Engineer: The target is nitrate reductase from Cyanophyceae, possibly just one domain of it: MSFSLGKQFQKASSEKTKQIKQWIYQALEIDDEISISLSQLQCTEPGCPPIETVINVMTNPVQQYKIHKSIAEIEYTDISLLKQNK

The starting antibody Fv, numbered sequentially along each chain, is: VH: QVQLVESGGGVVRPGRSLRLSCAASGFTFSYSAMNWVRQAPGKGLEWVAYISYNGSNKYYRDSVKGRFTISRDDSKNTLYLQMNSLRTEDTAVYYCARGPIDVNDDGGQIFPFDVWGLGTTVTVSS VL: DIVMTQSPLSLSVTPGEPASISCRSSQSLVDSDGDNYLDWYLQKPGHSPQLLIYLAAVRFSGVPDRFSGSGSGTEYTLKISRVEAEDVGVYYCMQDLGSTITFGQGTKLEIK

Predicted starting complex, target first:
């Protein structure tokens, strides 16, 4: 009975997203069997930067890192700094 | 400070139309995908419609496709749901919900719903 | 549509005891990158829903660590290690991998 007229245009992992994940594996020395996900969220708190990329390293428990840039703006130096801030 | 406020609900007979509005404040509305989610009295949550941050992609649940139209006006920070040919089964509280920032829009990410409005009630009765 | 089935549909829990809620999907919720597109929401009585968990296991900001999510593929679980009175409400799982978004039917949690 349910019929969808439109297809969801699933966001493919962009080349930038793949590049950032490679940088994370390298800079944080993460085992390549561990999954990494990226999300872009708007911060809901007062005074927070408007765009935030959340990096989830899917260990148990999940390890989370935040960069206040869009995925498109992230450079290797942003990732390398996560190692210092760990 | 981040707020979504719905309006435009009411009591109407089957076959009539209503237009819902959702006023957004406290965040950059033009960065977010937006959704409508409804809840019939005593029932669970049911997703209704999605619109990407720039309005280029719209998705609907099958039961409302062709009757409902989601739209946005970024100059007014407002999300809309035009509901035509209303049926008794459309009776529900309607929530607007904010999706994540979608800056690589080729279909958008639809999760998670991190901010929800208070809801507006639509009653369709004969 | 991907059908989401929750169990149990209701449970009563003594404060301080654990609770566990299951969610099954009719199709895998894992995308090509290995991400599980499964969220958990809580709707407290008289309130709008609020996000608890996304990507199956990631706690949303401000969610207490007594909440944890797990699972992959078609089977997912939300656990509350020690239930508190403020945890009362209806819990929903939601998928957003398919062509439409669908919720489970909800699990009502009550305090004994």
């Amino acid at each position: 009975m349910s019929f969808s007229l439109g297809k969801q245009f699933q966001k493919a992992s962009s080349e930038k997203t793949k590049q950032i994940k490679q940088w994370i594996y390298q800079a944080l020395e993460i085992d390549d069997e561990i999954s990494i996900s990226l999300s872009q969220l708007q911060c809901t708190e007062p005074g927070c930067p408007p765009i935030e990329t959340v990096i989830n390293v899917m260990t148990n428990p999940v390890q989370q890192y935040k960069i206040h840039k869009s995925i498109a703006e992230i450079e290797y130096t942003d990732i390398s700094l996560l190692k210092q801030n760990k | 400070q981040v707020q979504l406020v719905e309006s435009g609900g009411g009591v109407v007979r089957p076959g009539r139309s209503l237009r819902l509005s959702c006023a957004a404040s406290g965040f950059t509305f033009s960065y977010s995908a937006m959704n409508w989610v409804r809840q019939a009295p005593g029932k669970g949550l049911e997703w209704v419609a999605y619109i990407s941050y720039n309005g280029s992609n719209k998705y609907y649940r099958d039961s409302v496709k062709g009757r409902f139209t989601i739209s946005r006006d970024d100059s007014k920070n407002t999300l809309y749901l035009q509901m035509n040919s209303l049926r008794t089964e459309d009776t529900a509280v309607y929530y607007c919900a904010r999706g994540p920032i979608d800056v690589n829009d080729d279909g958008g990410q639809i999760f998670p719903f991190d901010v929800w409005g208070l809801g507006t009630t639509v009653t369709v009765s004969s | 549509d991907i059908v989401m089935t929750q169990s149990p549909l209701s449970l009563s829990v003594t404060p301080g005891e654990p609770a566990s809620i299951s969610c099954r999907s009719s199709q895998s919720l894992v995308d090509s990158d290995g991400d599980n597109y499964l969220d958990w929401y809580l709707q407290k009585p008289g309130h709008s829903p609020q996000l608890l968990i996304y990507l199956a296991a990631v706690r949303f900001s401000g969610v207490p660590d007594r909440f944890s999510g797990s699972g992959s593929g078609t089977e997912y679980t939300l656990k509350i290690s020690r239930v508190e009175a403020e945890d009362v409400g209806v819990y929903y799982c939601m998928q957003d991998l398919g062509s439409t978004i669908t919720f489970g039917q909800g699990t009502k949690l009550e305090i004994k």

Analyst: All structures and binding effects here are computed predictions, not laboratory measurements.

Engineer: With H: and L: marking the heavy and light chains, and target residues unprefixed, does H:Y31S + H:D106W give the target a stronger predicted partner?

Analyst: No, a weaker one, so the starting design stays as the template, our best so far. There, H:Y31 in CDR-H1 rests against I51, and H:D106 in CDR-H3 grazes A12. The variant has no reliable pose. Serine may give up useful hydrophobic contact, or tryptophan may be too bulky.

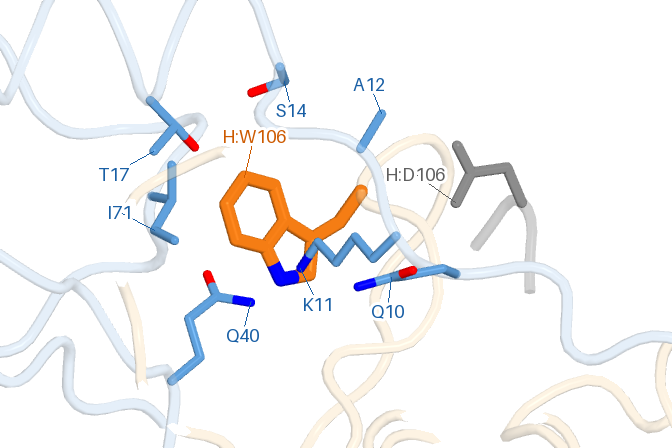
H:D106W overlaid on the earlier pose near target K11, A12 and S14, with the old side chain gray, the new one orange and target residues blue. Each close-up shows one of several predicted models, with close polar atoms joined by dashes; the discussion ignores those that don't recur across predictions.

Engineer: Does predicted binding survive H:T28H + L:Y54R intact?

Analyst: No, it weakens. In the template, the backbone of H:T28 in CDR-H1 hydrogen-bonds to Q42, while framework residue L:Y54 lightly touches S39, L41, V54, N56 and Q64. The variant cannot be placed confidently. Arginine's charge may suit that partly hydrophobic patch poorly, though histidine could also contribute.

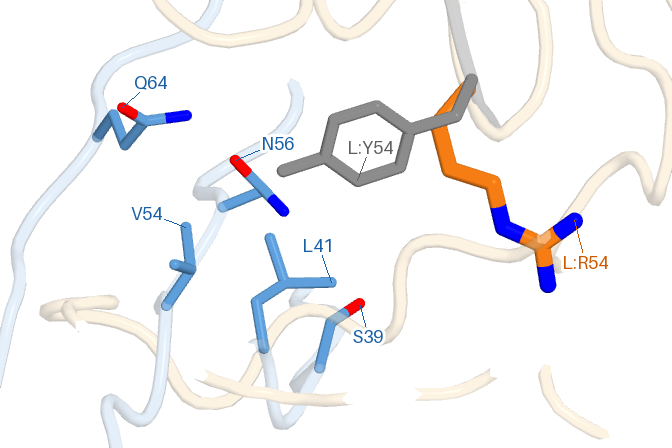
L:Y54R overlaid on the earlier pose, with target L41, V54 and N56.

Engineer: How would you characterise the impact of H:Y59L + H:D106I + L:D35F on the bound state?

Analyst: Its predicted stability is about the same, so the template stays. H:59 in CDR-H2 trades a glancing contact with Q8 for packing against L5. H:106 moves from brushing A12 to brushing F9 and Q10. In CDR-L1, L:D35 only skims S35 and S37, whereas phenylalanine lies against both and M58. The pose shifts and L:Y54 gains a hydrogen bond to N56, yet these additions bring no net benefit, which the contacts leave unexplained.

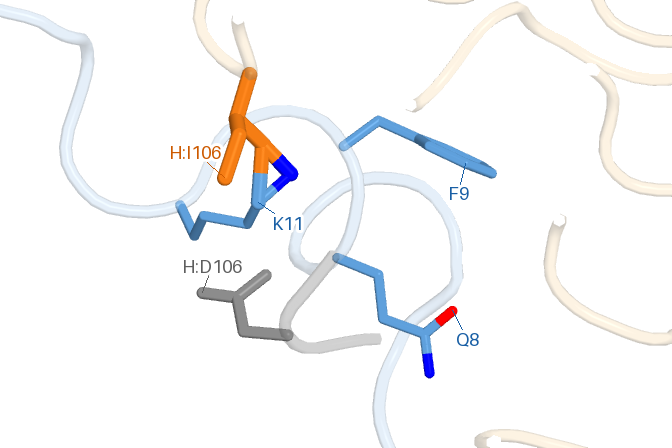
H:D106I near target Q8, F9 and K11, with the old binder overlaid on the new pose.

Engineer: Evaluate H:D114G + L:R59G: better binder, worse binder, or equivalent?

Analyst: A worse binder, by prediction. H:D114 in CDR-H3 just reaches Q42, and L:R59 in CDR-L2 just reaches Q64. No dependable pose emerges afterwards. With so little direct contact to lose, the cost may come from glycine loosening the loops.

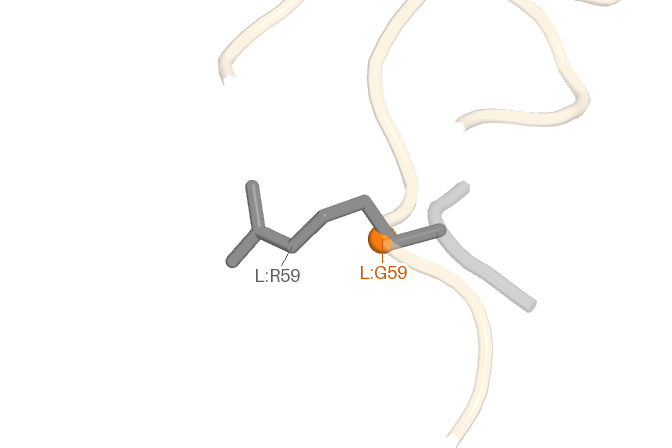
L:R59G, with no target residue close enough to draw.

Engineer: Could you check whether H:Y59D + H:I101K makes a stronger partner than the template?

Analyst: It makes a weaker predicted partner. H:Y59 only grazes Q8, but H:I101 in CDR-H3 nestles against L41, Q42 and I51. The new contacts are uncertain. Burying a charged lysine beside leucine and isoleucine is plausibly costly, although the aspartate's effect cannot be separated.

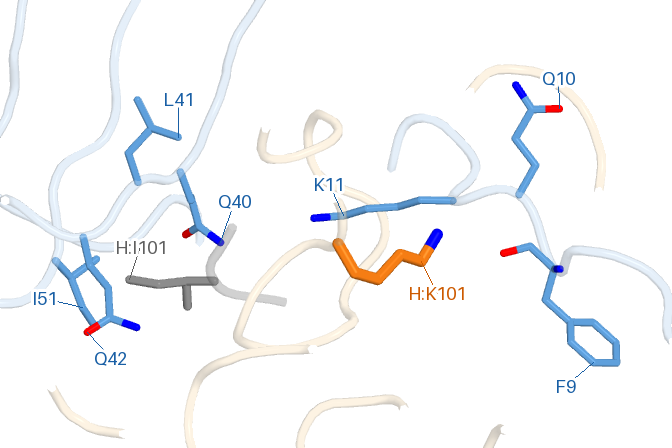
H:I101K overlaid on the earlier pose, with target L41, Q42 and I51.

Engineer: Does binding come through H:D114N + L:R59N intact?

Analyst: No, it is expected to weaken. The original residues touch Q42 and Q64 faintly, and the variant has no trustworthy placement. Since asparagines lose ground as glycines do, flexibility alone is an unlikely explanation. Both pairs remove the same charges, so one or both charged side chains may support the binding loops.

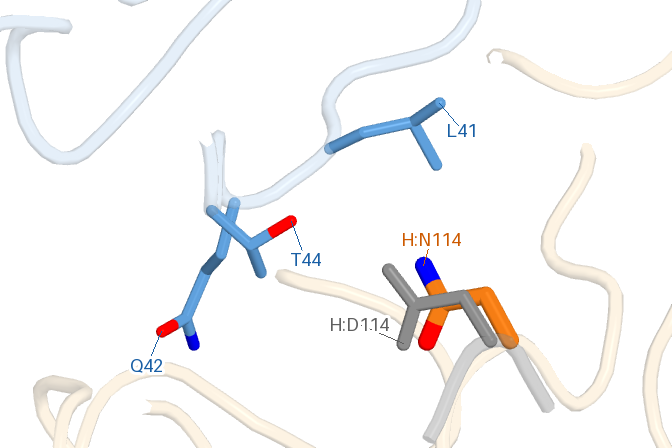
H:D114N beside target L41, Q42 and T44.

Engineer: What does H:I110A + L:D35Y do to the bound state?

Analyst: The modelled bound state is destabilised. H:I110 in CDR-H3 has no consistent target contact in the template, and L:D35 skims S35 and S37. The variant's pose is unresolved. Alanine might remove support within the loop, or tyrosine might fit poorly, though the earlier phenylalanine variant argues against bulk alone.

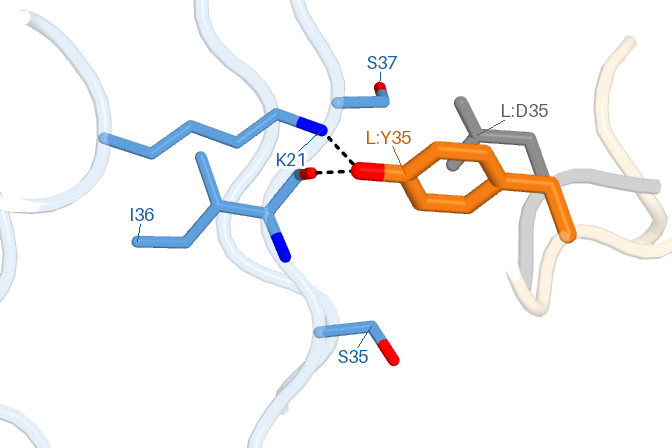
L:D35Y beside target S35, I36 and S37.

Engineer: Is H:N104D + L:A57S a better binder, a worse one, or equivalent?

Analyst: A worse one, as computed. Beforehand, H:N104 in CDR-H3 makes no lasting contact and L:A57 in CDR-L2 brushes V62. Afterwards there is no reliable pose, and these sparse contacts do not explain the loss.

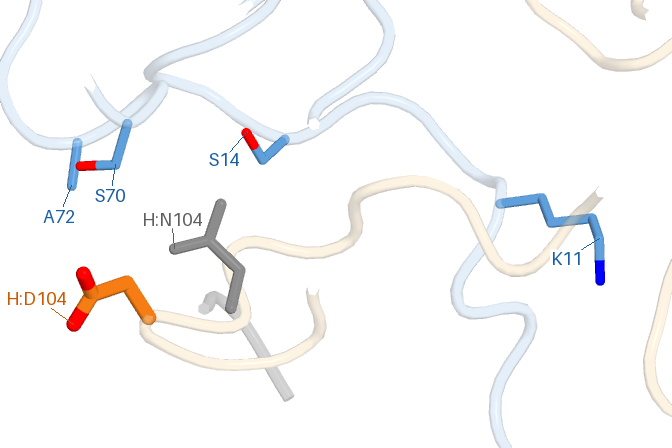
H:N104D with target K11, S14, S70 and A72.

Engineer: Does H:N104D + H:G107S give the target a stronger partner?

Analyst: No, a roughly equivalent one in the prediction, so neither edit is kept. Both CDR-H3 positions start without steady contacts. Now H:D104 grazes S70 and A72, and H:S107 grazes Q40. Nearby, H:D102 gains a salt bridge with K11 and H:D106 settles against S14. H:N104D is tolerable in this pairing, which casts some suspicion on L:A57S in the previous trial.

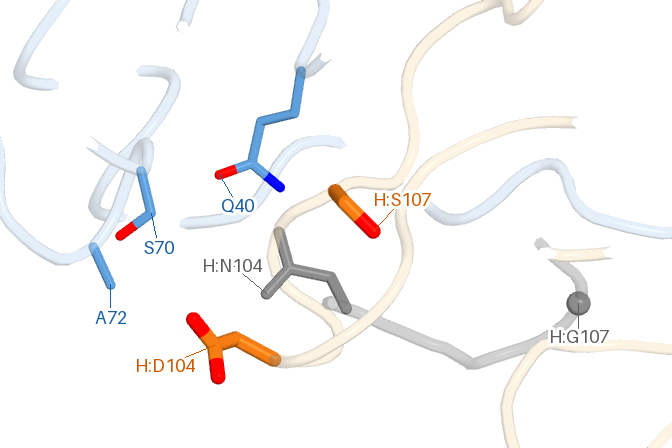
H:N104D + H:G107S near target Q40, S70 and A72, with the old binder overlaid on the new pose.

Engineer: Does binding survive L:V58I + L:L97R intact?

Analyst: No, predicted binding weakens. L:V58 in CDR-L2 sits against N56 and M58, while L:L97 in CDR-L3 just meets Q10. The variant cannot be positioned with confidence. The valine site may have little spare room, or the added charge may be unwelcome.

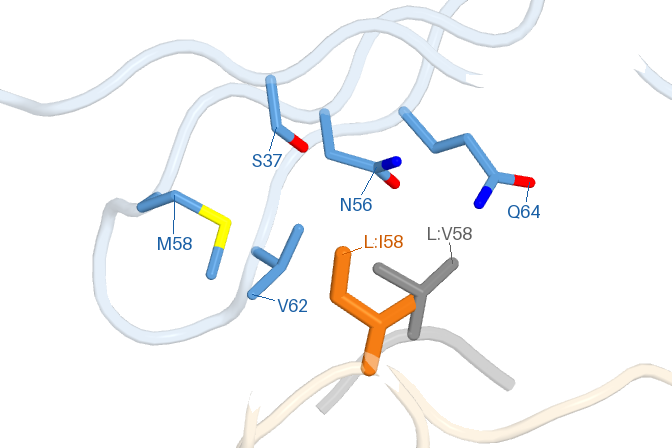
L:V58I beside target N56, M58 and V62.

Engineer: How does H:P112L + L:D35N affect the bound state?

Analyst: It is predicted to be greatly stabilised, and this becomes the template. In CDR-H3, H:P112 hardly reaches L41, whereas leucine packs against it. L:N35 replaces faint contacts with hydrogen bonds to S35 and the backbone of I36. The pose shifts, adding a backbone-to-backbone hydrogen bond between H:I101 and Q40, and a hydrogen bond from L:Y54 to N56. Leucine offers greater hydrophobic reach, and asparagine can donate hydrogen bonds where aspartate normally cannot. Either or both could account for the gain.

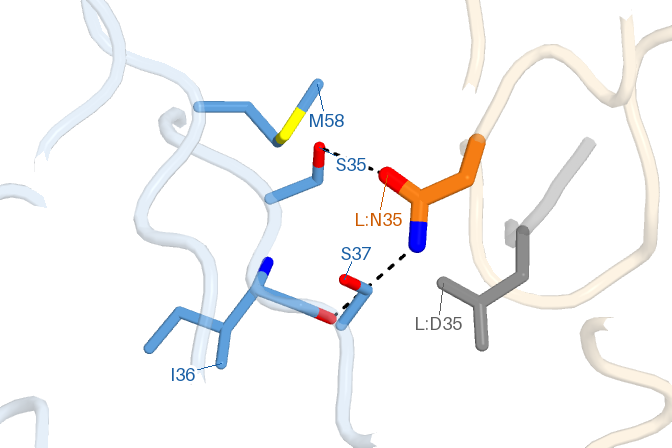
L:D35N with target S35, I36, S37 and M58.

Engineer: Evaluate H:I101V + L:S99D: better, worse, or equivalent?

Analyst: A better predicted binder, and the new template. H:V101 keeps the backbone pairing with Q40 and the packing against Q40, Q42 and I51, while adding another hydrogen bond to Q40 and contact with L41. In CDR-L3, L:99 moves from F3 to S4. As the pose shifts, H:F111 meets F9 and L:I101 meets L5, while H:Y31 leaves Q42. The smaller valine may let the loop sit closer, but its share is not isolated.

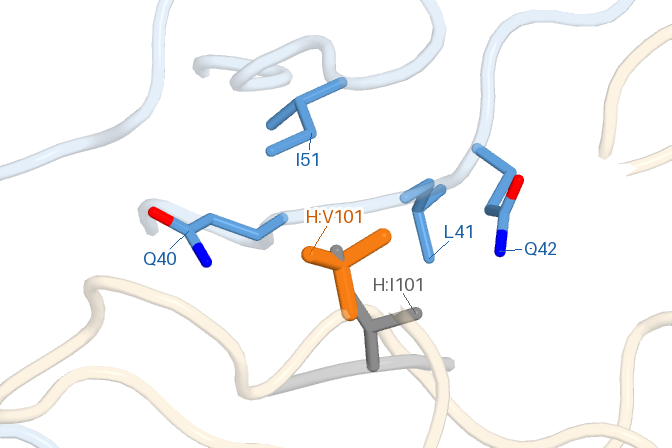
H:I101V with target Q40, L41, Q42 and I51.

Engineer: Could you check whether H:Y53H + L:L97F gives the target a stronger partner?

Analyst: The predicted partner is about equivalent, so the template stands. H:53 in CDR-H2 has no steady contact with either side chain, and L:97 goes from none to brushing K7. The backbones of L:D33 and L:G34 gain hydrogen bonds to S35, but L:N35 loses its own. Packing of H:Y59 against Q8 and H:F111 against F9 also disappears, so gains and losses may cancel.

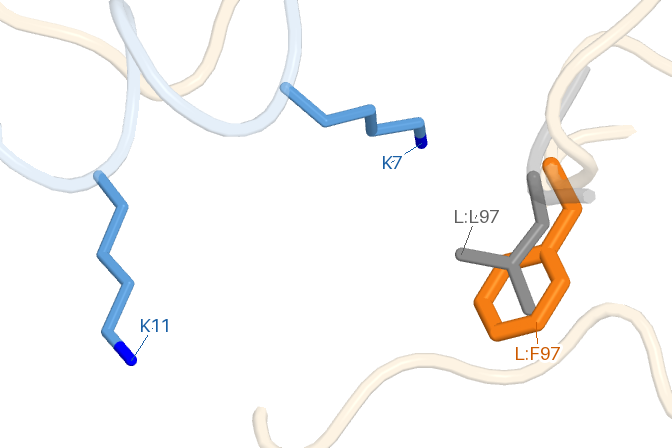
L:L97F near target K7 and K11.

Engineer: Does binding remain intact with L:V58Y + L:D99S?

Analyst: No, it is predicted to weaken sharply. In the template, L:V58 fits against N56, M58 and V62, and L:D99 against S4. No credible pose remains. Tyrosine may overfill the valine site, consistent with the earlier isoleucine variant, but reversing L:S99D could also cost something.

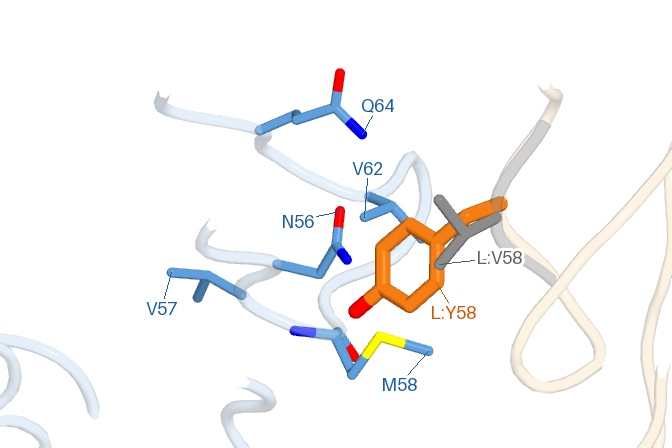
L:V58Y overlaid on the earlier pose, with target N56, M58 and V62.

Engineer: What is the impact of H:T28Y + H:Y59I + L:Y54L on the bound state?

Analyst: The computed bound state is destabilised. H:Y28 retains the backbone hydrogen bond to Q42 and adds packing against P50. However, H:Y59 covers F3, L5, Q8 and F9, whereas isoleucine keeps only F9. L:L54 has no hydroxyl and merely brushes N56, losing the hydrogen bond. Those losses probably outweigh the added contact.

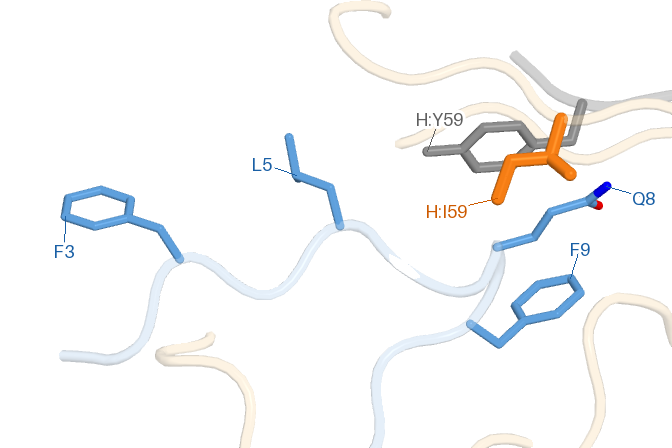
H:Y59I with target F3, L5, Q8 and F9.

Engineer: Evaluate H:V101I + L:D99A: better binder, worse binder, or equivalent?

Analyst: A worse predicted binder. H:I101 keeps the same packing partners and the backbone pairing, but loses the additional hydrogen bond to Q40. L:A99 still meets S4, adds F9 and pairs its backbone with L5, while L:G98 pairs with G6. The decline despite those gains suggests that valine's fit or aspartate's charge matters, though the contacts cannot settle which.

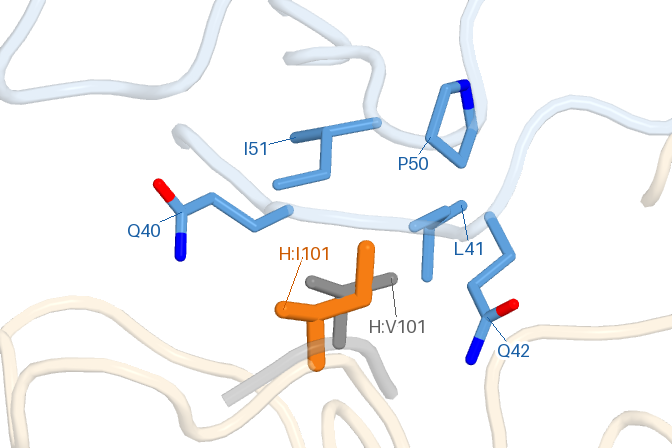
H:V101I with target Q40, L41, Q42 and I51.

Engineer: Does H:F113M + L:A57L + L:L97F give the target a stronger partner than the template?

Analyst: Yes, a stronger predicted partner, which becomes the template. L:A57 only skims M58 and V62, whereas leucine packs against M58. H:113 in CDR-H3 has no steady target contact before or after, and L:97 goes from none to grazing F9. Elsewhere, L:L55 joins in against M58 and H:D106 meets S14. Fuller hydrophobic cover of the methionine is a plausible reason, although no edit is tested alone.

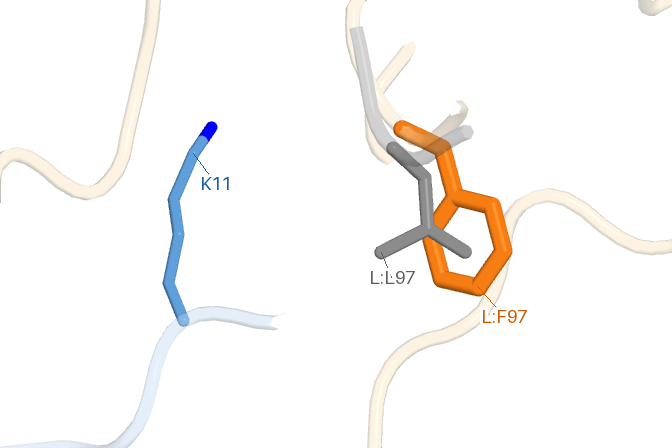
L:L97F near target K11.

Engineer: Which design is best overall?

Analyst: This one, predicted to bind far better than the start and with a confidently modelled interface. It carries H:I101V + H:P112L + H:F113M + L:D35N + L:A57L + L:L97F + L:S99D: VH: QVQLVESGGGVVRPGRSLRLSCAASGFTFSYSAMNWVRQAPGKGLEWVAYISYNGSNKYYRDSVKGRFTISRDDSKNTLYLQMNSLRTEDTAVYYCARGPVDVNDDGGQIFLMDVWGLGTTVTVSS VL: DIVMTQSPLSLSVTPGEPASISCRSSQSLVDSDGNNYLDWYLQKPGHSPQLLIYLALVRFSGVPDRFSGSGSGTEYTLKISRVEAEDVGVYYCMQDFGDTITFGQGTKLEIK

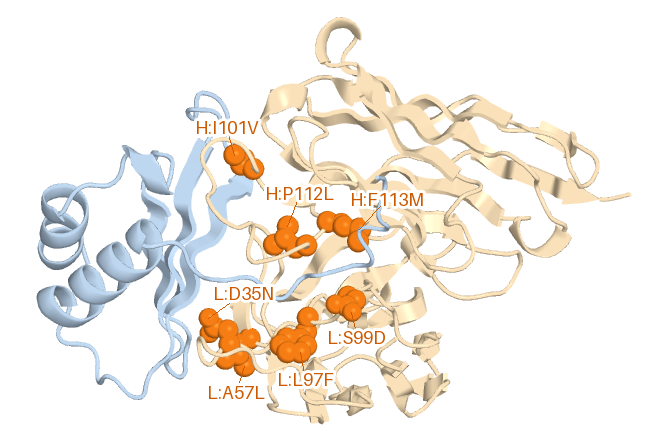
The whole final complex, with the target pale blue, the binder pale orange and side chains that differ from the start as orange spheres.

Engineer: What does this target want from a binder?

Analyst: The predictions favor hydrophobic packing and backbone hydrogen bonds around Q40, L41, Q42 and I51. That means compact valine at H:101 and leucine at H:112, with the backbones of H:V101 and H:V103 bonding to Q40. In CDR-H1, the H:T28 backbone and H:S32 bond to Q42, while aromatic H:Y31 covers P50 and I51. Aromatic H:Y59 and H:F111 meet F9.

On the light chain, they favor hydrogen-bonding side chains, with L:N35 facing S35 and I36 and L:Y54 facing N56, plus aliphatic L:L55, L:L57 and L:V58 around M58.

They disfavor variants with positive charge at H:101 or L:54, larger residues at L:58, smaller replacements for the interface tyrosines, or loss of both H:D114 and L:R59. Because the edits come in combinations, each of these preferences is an inference, and extra contacts alone do not ensure better predicted binding.